Sequence changes in a minibinder against a Streptomyces methyltransferase domain protein

The target is a methyltransferase domain-containing protein from Streptomyces chrestomyceticus.

Target sequence: MTDAPPWAAAAEVLADDVTADAPAWHDAVCNTPRHRLVPRWWQRIPSSPAQEWERVDLPEDSPERLRATYADDTLVTRVGPTHADHATPGEHGKADPTSSSTLPGLIVSMAHRLDVRPGRRFLDVGTGSGCSAALLARRFGDENVTSVDVDPYLAEAARTRLGQVRAHPARGSPRRDRPPSRSGVPRSWKRGGRRTTRRS

Starting binder sequence: MRRLKVATYRQSDSGDSSVLIADDDWSPRDTAPLRAKFDSAEDIIALLRELDLLPPDDDRYRLRVEREGNFQTIEIDVPEEE

Backbone model:
Amino acid sequence: MTDAPPWAAAAEVLADDVTADAPAWHDAVCNTPRHRLVPRWWQRIPSSPAQEWERVDLPEDSPERLRATYADDTLVTRVGPTHADHATPGEHGKADPTSSSTLPGLIVSMAHRLDVRPGRRFLDVGTGSGCSAALLARRFGDENVTSVDVDPYLAEAARTRLGQVRAHPARGSPRRDRPPSRSGVPRSWKRGGRRTTRRS
Amino acid sequence: MRRLKVATYRQSDSGDSSVLIADDDWSPRDTAPLRAKFDSAEDIIALLRELDLLPPDDDRYRLRVEREGNFQTIEIDVPEEE
Repeated sequence: MTDAPPWAAAAEVLADDVTADAPAWHDAVCNTPRHRLVPRWWQRIPSSPAQEWERVDLPEDSPERLRATYADDTLVTRVGPTHADHATPGEHGKADPTSSSTLPGLIVSMAHRLDVRPGRRFLDVGTGSGCSAALLARRFGDENVTSVDVDPYLAEAARTRLGQVRAHPARGSPRRDRPPSRSGVPRSWKRGGRRTTRRS
Repeated sequence: MRRLKVATYRQSDSGDSSVLIADDDWSPRDTAPLRAKFDSAEDIIALLRELDLLPPDDDRYRLRVEREGNFQTIEIDVPEEE
């Protein structure tokens, strides 16, 4: 019998797809729970001639949610002023996308083209869903990644969701004492829109 | 010589940019970006100044830019102060 959670198989398929040319990233992709970082998103309504979006909000382990969040696709998370987390049931978005969770393959490609030497520090601008920050933290170390976003909700939601994933580890989790230096949870987060944030 | 390495991608749907900055000397500051769209190398220089990674009056940097559609990499060599 296998103790692997259902999302582990989906994450491994994604990792096989997006890390063929960057095998050092395979474990990071396998261990990043994108379905928990992007629990809700906006999906374009293909039959609408206007740019119209419907909210997707599915149970955590649903096959449809796993397929969407472990595909190498960008997921739109905010349309106009409305993040999918805050939309009312049945609400349609009728504005342009204003935030998204970047497709994982692009994040791997971007980071791979940079210098990947150990000990490098990364600043991830545009936290979005936190997937980029999580991947970087697993690949390069939690202490080496800071993520910032102009939208304070995005930075805080990502930080909270990643912390919650650590609180509920998969079976066979690391033992008692520490230290899991590569938990995929960056140690430094900056939020826009606070008293230290400038407006344009 | 301090070297900053930047990878950027502009999202087709939202127009927002994803920016990864790798820097040996980076120290966190309590400053966040003022915008979400960065198209040119000049936009990236402005971003670095907003984030206190490049002094506002320092024009001595040198750039190397490689582009591929919405994706670009930028290397920035900054002379160190003495």

All structures here are computer models, and every effect on binding is predicted from them rather than measured.

The starting binder is the first parent. For binding to the target, A32L is predicted to be strongly detrimental. Ala32, in a binder loop, only grazes the target's Asp149, Arg191 and Gly192. Leucine packs against target Val148, but the binder shifts, and its Pro33 loses target Val125 while its Asp13 and Ser14 lose target Pro97 and Thr98, respectively. The larger side chain may not fit without displacing the binder.

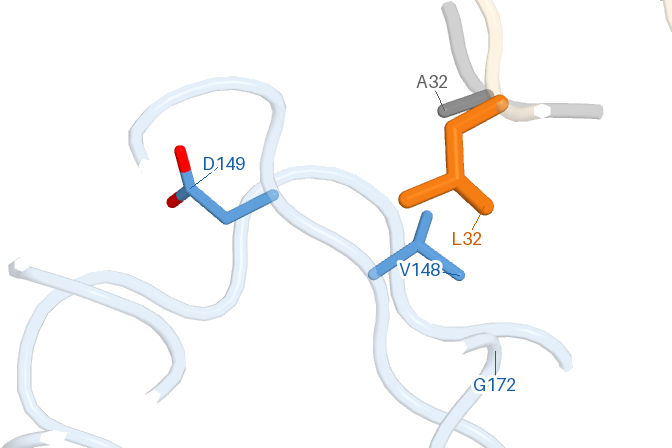
A32L, with the old binder laid onto the new pose, shows the old side chain in gray, the new one in orange and target Val148, Asp149 and Gly172 in blue. Dashes in these pictures mark polar contacts in a single prediction; the description keeps to bonds found in a majority of the models.

Predicted binding after I21V + P33V + F71P is much worse than that of the parent. In the binder's second strand, Val21 keeps the backbone hydrogen bond and packing that isoleucine makes with target Leu123. Val33 loses proline's packing on target Val125, Val148 and Asp149. Pro71 still meets target Met110 and Arg113, although proline generally suits strands poorly. The pose moves, and no single change can be blamed.

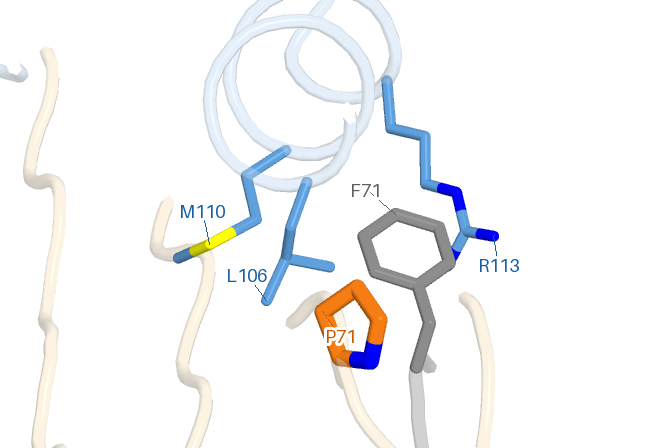
F71P is shown with target Leu106, Met110 and Arg113.

Compared with the parent, the S14A + P28S + E50K mutant is expected to bind far more weakly. In the parent, binder Ser14 rests on target Pro97 and Thr98, Pro28 skims the target, and the helix residue Glu50 makes no lasting contact. The mutant cannot be placed reliably on the target, so its contacts offer no explanation.

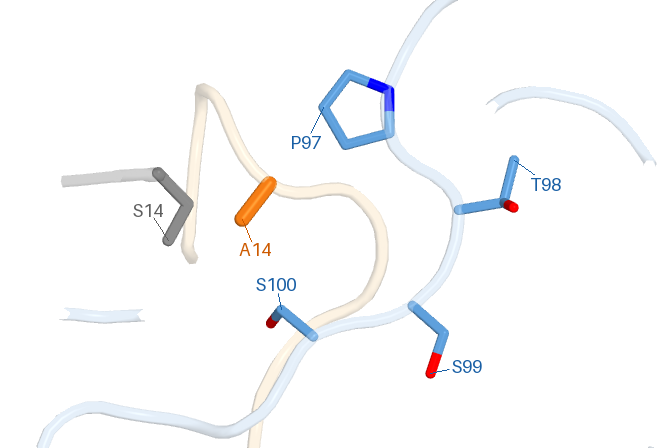
S14A is shown with target Pro97, Thr98, Ser99 and Ser100.

The L20I change is predicted to be neutral. Leu20, in the binder's second strand, packs against target Met110, Ala111 and Asp124. Isoleucine keeps Met110 and trades the others for Leu114 and Leu136, apparently an even exchange between hydrophobic side chains of equal size. The parent is retained.

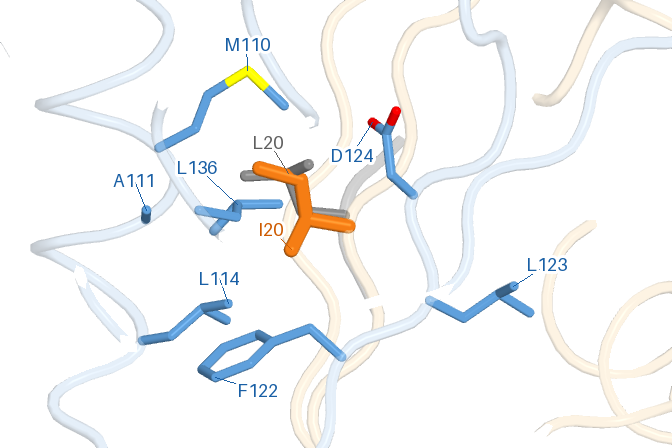
L20I is shown with target Met110, Ala111, Leu114, Asp124 and Leu136.

With Y9F + I21F + P28E, modelled binding falls far below that of the parent. Tyr9, in the binder's first strand, lies against target Leu106 and Met110, whereas phenylalanine only brushes Met110. Phe21 keeps the backbone bond to target Leu123 and adds packing on Val125, and Glu28 has no stable contact. The binder shifts, and its Ala7 leaves target Met110 and Leu114. Disruption of the first strand's packing may contribute, but the changes are not separated.

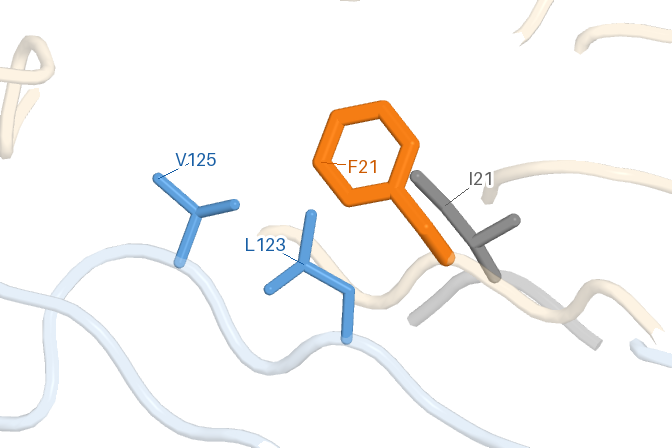
I21F is shown with target Leu123 and Val125, with the old binder laid onto the new pose.

Against the parent, the S14T + L20F + W26L mutant is predicted to bind more tightly. The pose adjusts, and binder Thr14 moves from the target's Pro97 and Thr98 to its Thr74 and Val76, with a backbone hydrogen bond to Ser100. Phe20 keeps leucine's partners and also reaches target Ile107, Ser132 and Leu136, suggesting that the ring fills this largely hydrophobic pocket more fully. Leu26 retains the backbone bond to target Arg121 and packs along Arg121, Phe122 and Leu123, giving up Thr146. The gain belongs to the set, and this mutant becomes the parent.

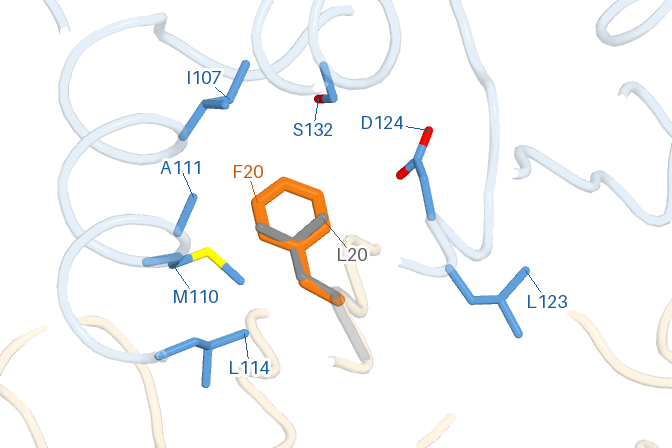
L20F is shown with target Ile107, Met110, Ala111, Asp124 and Ser132.

For binding to the target, A36L is computed to be detrimental. Ala36, in a binder loop, is at the edge of contact with target Val150, and leucine comes only marginally into contact with Val125. The added bulk accompanies a shift in pose without providing firm packing.

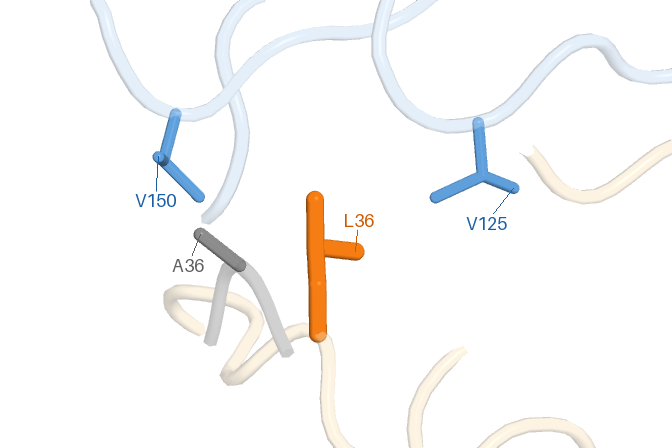
A36L is shown with target Val125 and Val150.

Binding after P28N is predicted to be worse than that of the parent. In this parent, the binder's loop residue Pro28 packs on target Thr146, while asparagine finds no steady partner. Loss of that small contact may account for the decline.

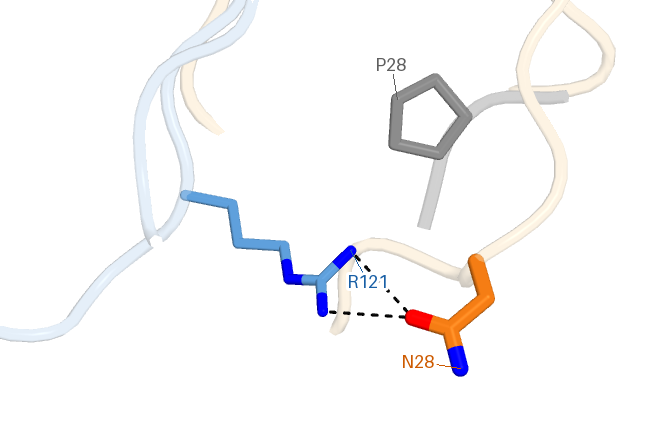
P28N is shown with target Arg121, with the old binder laid onto the new pose.

Relative to the parent, the D24G + T31S + P33L mutant binds far more weakly in the prediction. Glycine removes the salt bridge between binder Asp24 and target Arg120, Ser31 loses a faint contact with target Lys190, and Leu33 lacks proline's packing on target Val125 and Val148. Binder Asp23 takes over the bridge in a shifted pose, but Leu26 loses packing on target Arg121 and Phe122. The changes seem to loosen this whole binder loop from the target.

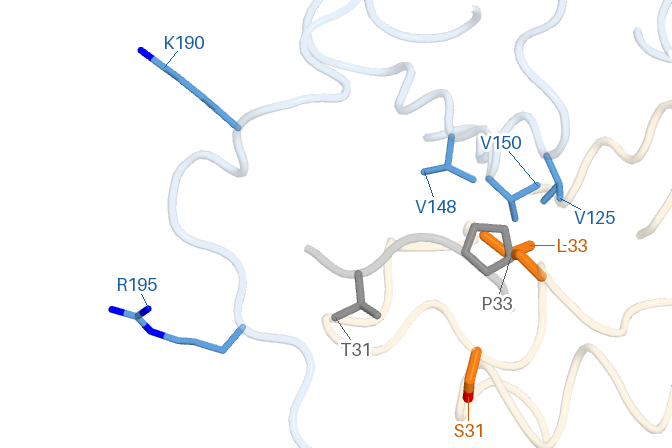
P33L and T31S are shown with target Val125, Val148, Val150 and Lys190.

The G15V change is predicted to benefit binding. Gly15, in the loop between the binder's first two strands, sits loosely beside the target stretch from Pro97 to Ser100. Valine packs against Pro97, Thr98 and Ser99 there. As the pose adjusts, binder Thr14 gains packing on target Asp96 and a hydrogen bond to the Pro97 backbone, and binder Asp16 forms a salt bridge with target Arg78. The branched side chain probably fills a gap and steadies the loop. This mutant is the new parent.

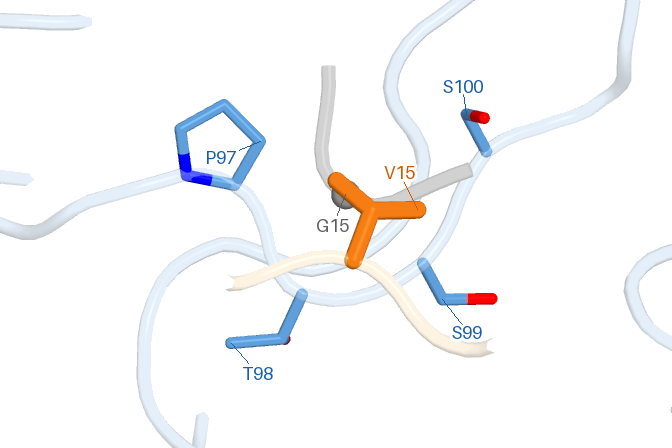
G15V is shown with target Pro97, Thr98, Ser99 and Ser100.

Modelled binding after P28G is on par with that of the parent, which is retained. Binder Pro28 now only skims target Arg121 and Thr146, and glycine makes no steady contact. A few contacts lapse elsewhere, including the backbone bond from binder Leu26 to target Arg121. Proline may matter less here than in the earlier parent, where it packs on Thr146.

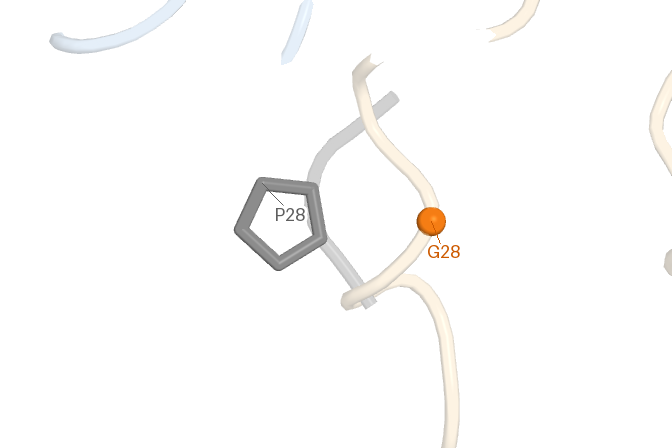
P28G is shown with the old binder laid onto the new pose and no target residue close enough to draw.

Next to the parent, the A32D mutant is expected to bind much more weakly. Binder Ala32 lies just within reach of target Val148 and Asp149, and aspartate holds no contact. The pose shifts, and binder Asp16 loses its salt bridge to target Arg78 and its backbone bond to Thr98. Repulsion from Asp149 is possible, but since leucine also fares badly, a need for a small residue better fits both results.

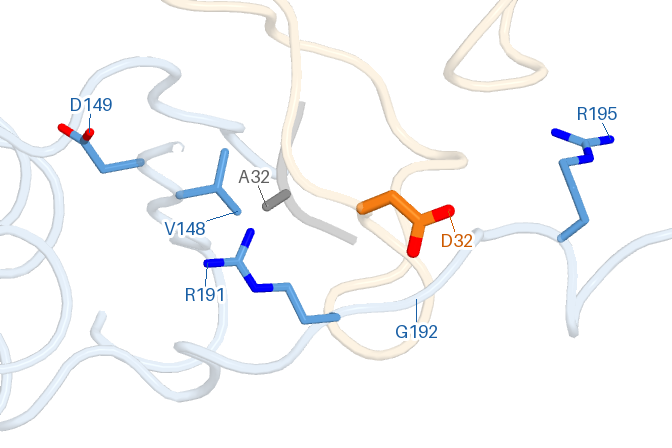
A32D is shown with target Val148, Asp149, Arg191, Gly192 and Arg195.

For predicted binding, S18Q is neutral. Ser18, in the binder's second strand, has only faint contacts. Glutamine packs on target Ile107 and Met110 and forms hydrogen bonds with Asp124, Ser132 and the Gly126 backbone. The cost of taking a polar amide out of water may offset these gains. The change is not carried forward.

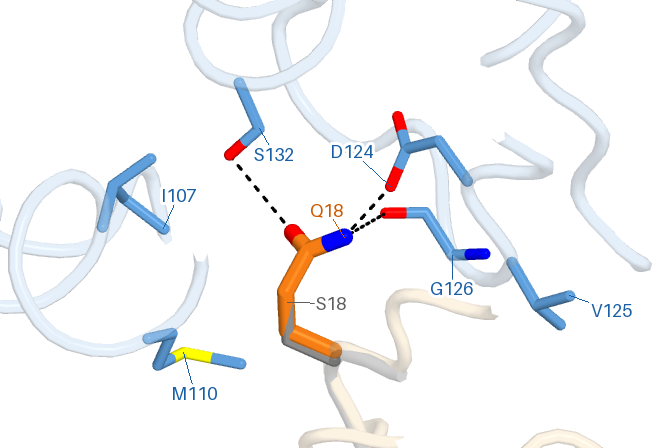
S18Q is shown with target Ile107, Met110, Asp124, Gly126 and Ser132.

After D43E, computed binding is about equal to that of the parent. Neither acid at this position in the binder's helix makes steady contact with the target, and the charge is preserved. The parent stays the same.

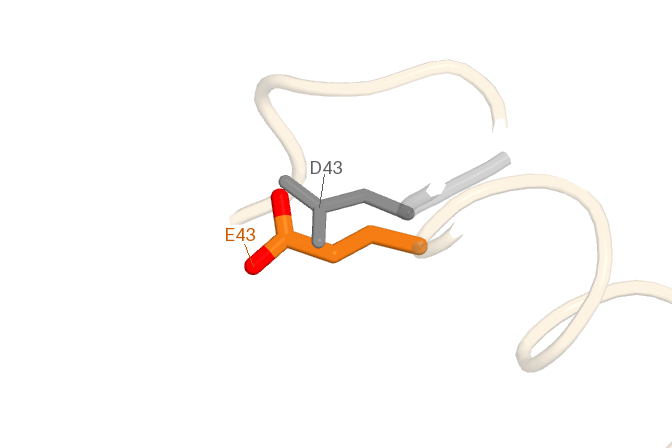
D43E is shown with no target residue close enough to draw.

Compared with the parent, the S18L + L26Q + A36H mutant is predicted to bind far more weakly. Binder Leu18 gains packing on target Thr102 and Met110, but Gln26 loses leucine's backbone bond to target Arg121 and its packing from Arg121 to Leu123. His36 loses alanine's faint contact with target Val150, and the bridge from binder Asp16 to target Arg78 disappears. Losing the hydrophobic side chain at 26 is a plausible cause, though it is not tested alone.

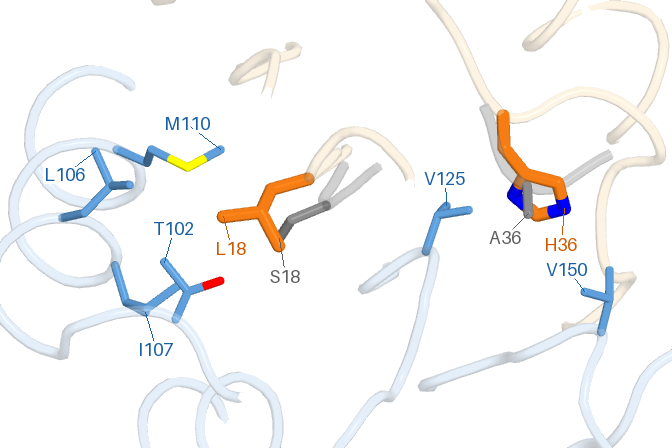
S18L and A36H are shown with target Thr102, Met110, Val125 and Val150.

In the prediction, S17N + D24E + F38Q is strongly detrimental to binding. Binder Asp24 forms salt bridges with target Arg117 and Arg120, whereas the longer glutamate merely grazes Arg120. Asn17 stays marginally in contact with target Val125, and Gln38 loses phenylalanine's light contact there. Binder Asp16 again loses target Arg78 and Thr98. Charge alone seems insufficient at 24, although the other changes may share responsibility.

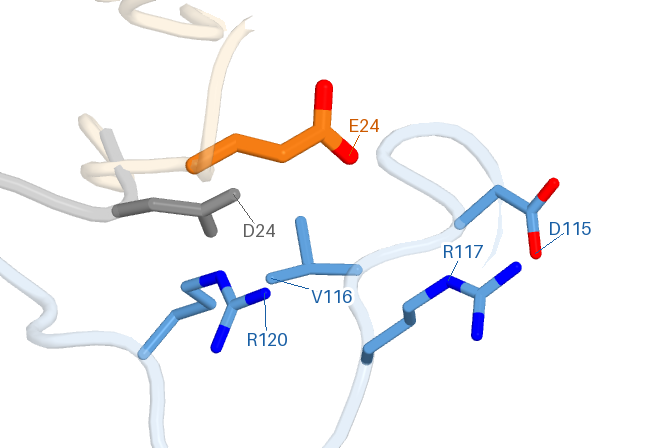
D24E is shown with target Asp115, Val116, Arg117 and Arg120.

The best design overall carries S14T + G15V + L20F + W26L. Its interface is modelled with confidence, and it is predicted to bind far better than the starting binder.

Final binder sequence: MRRLKVATYRQSDTVDSSVFIADDDLSPRDTAPLRAKFDSAEDIIALLRELDLLPPDDDRYRLRVEREGNFQTIEIDVPEEE

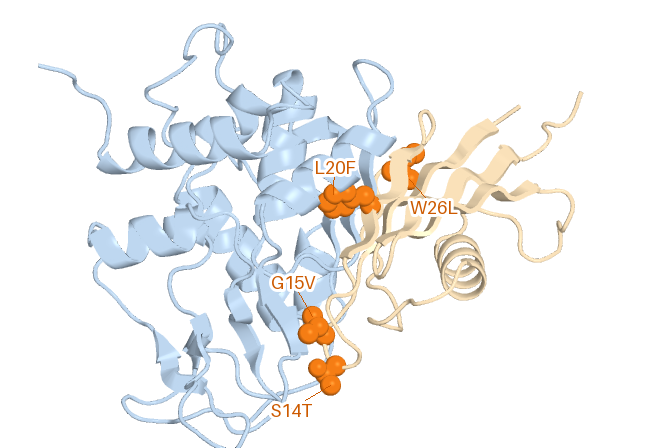
The final complex is shown with the target in pale blue, the binder in pale orange and the side chains that differ from the start as orange spheres.

The predictions favor a binder that pairs with the target's strand, through backbone bonds from binder Val19, Ile21 and Asp23 to target Val125, Leu123 and Arg121, respectively. Beside this pairing, the target's helical surface around Met110 and Leu114 takes hydrophobic or aromatic groups from binder Ala7, Tyr9, Phe20, Ala22 and Phe71. At one end, the models favor binder Val15, with Thr14 beside it, against the target stretch from Asp96 to Ser99. At the other, binder Leu26 covers target Arg121 to Leu123, while Pro33 rests on target Val125 and Val148. Acidic binder residues meet the surrounding target arginines: Asp16 with Arg78, Asp24 with Arg117 and Arg120, and Glu68 with Arg113.

On the binder, the predictions disfavor leucine or aspartate in place of Ala32, leucine at 36 and asparagine at 28. They also argue against replacing Asp24 or Pro33, or making position 26 polar, although that evidence comes only from combined changes. Extra hydrogen bonds at 18 and a conservative swap at 43 bring no predicted gain.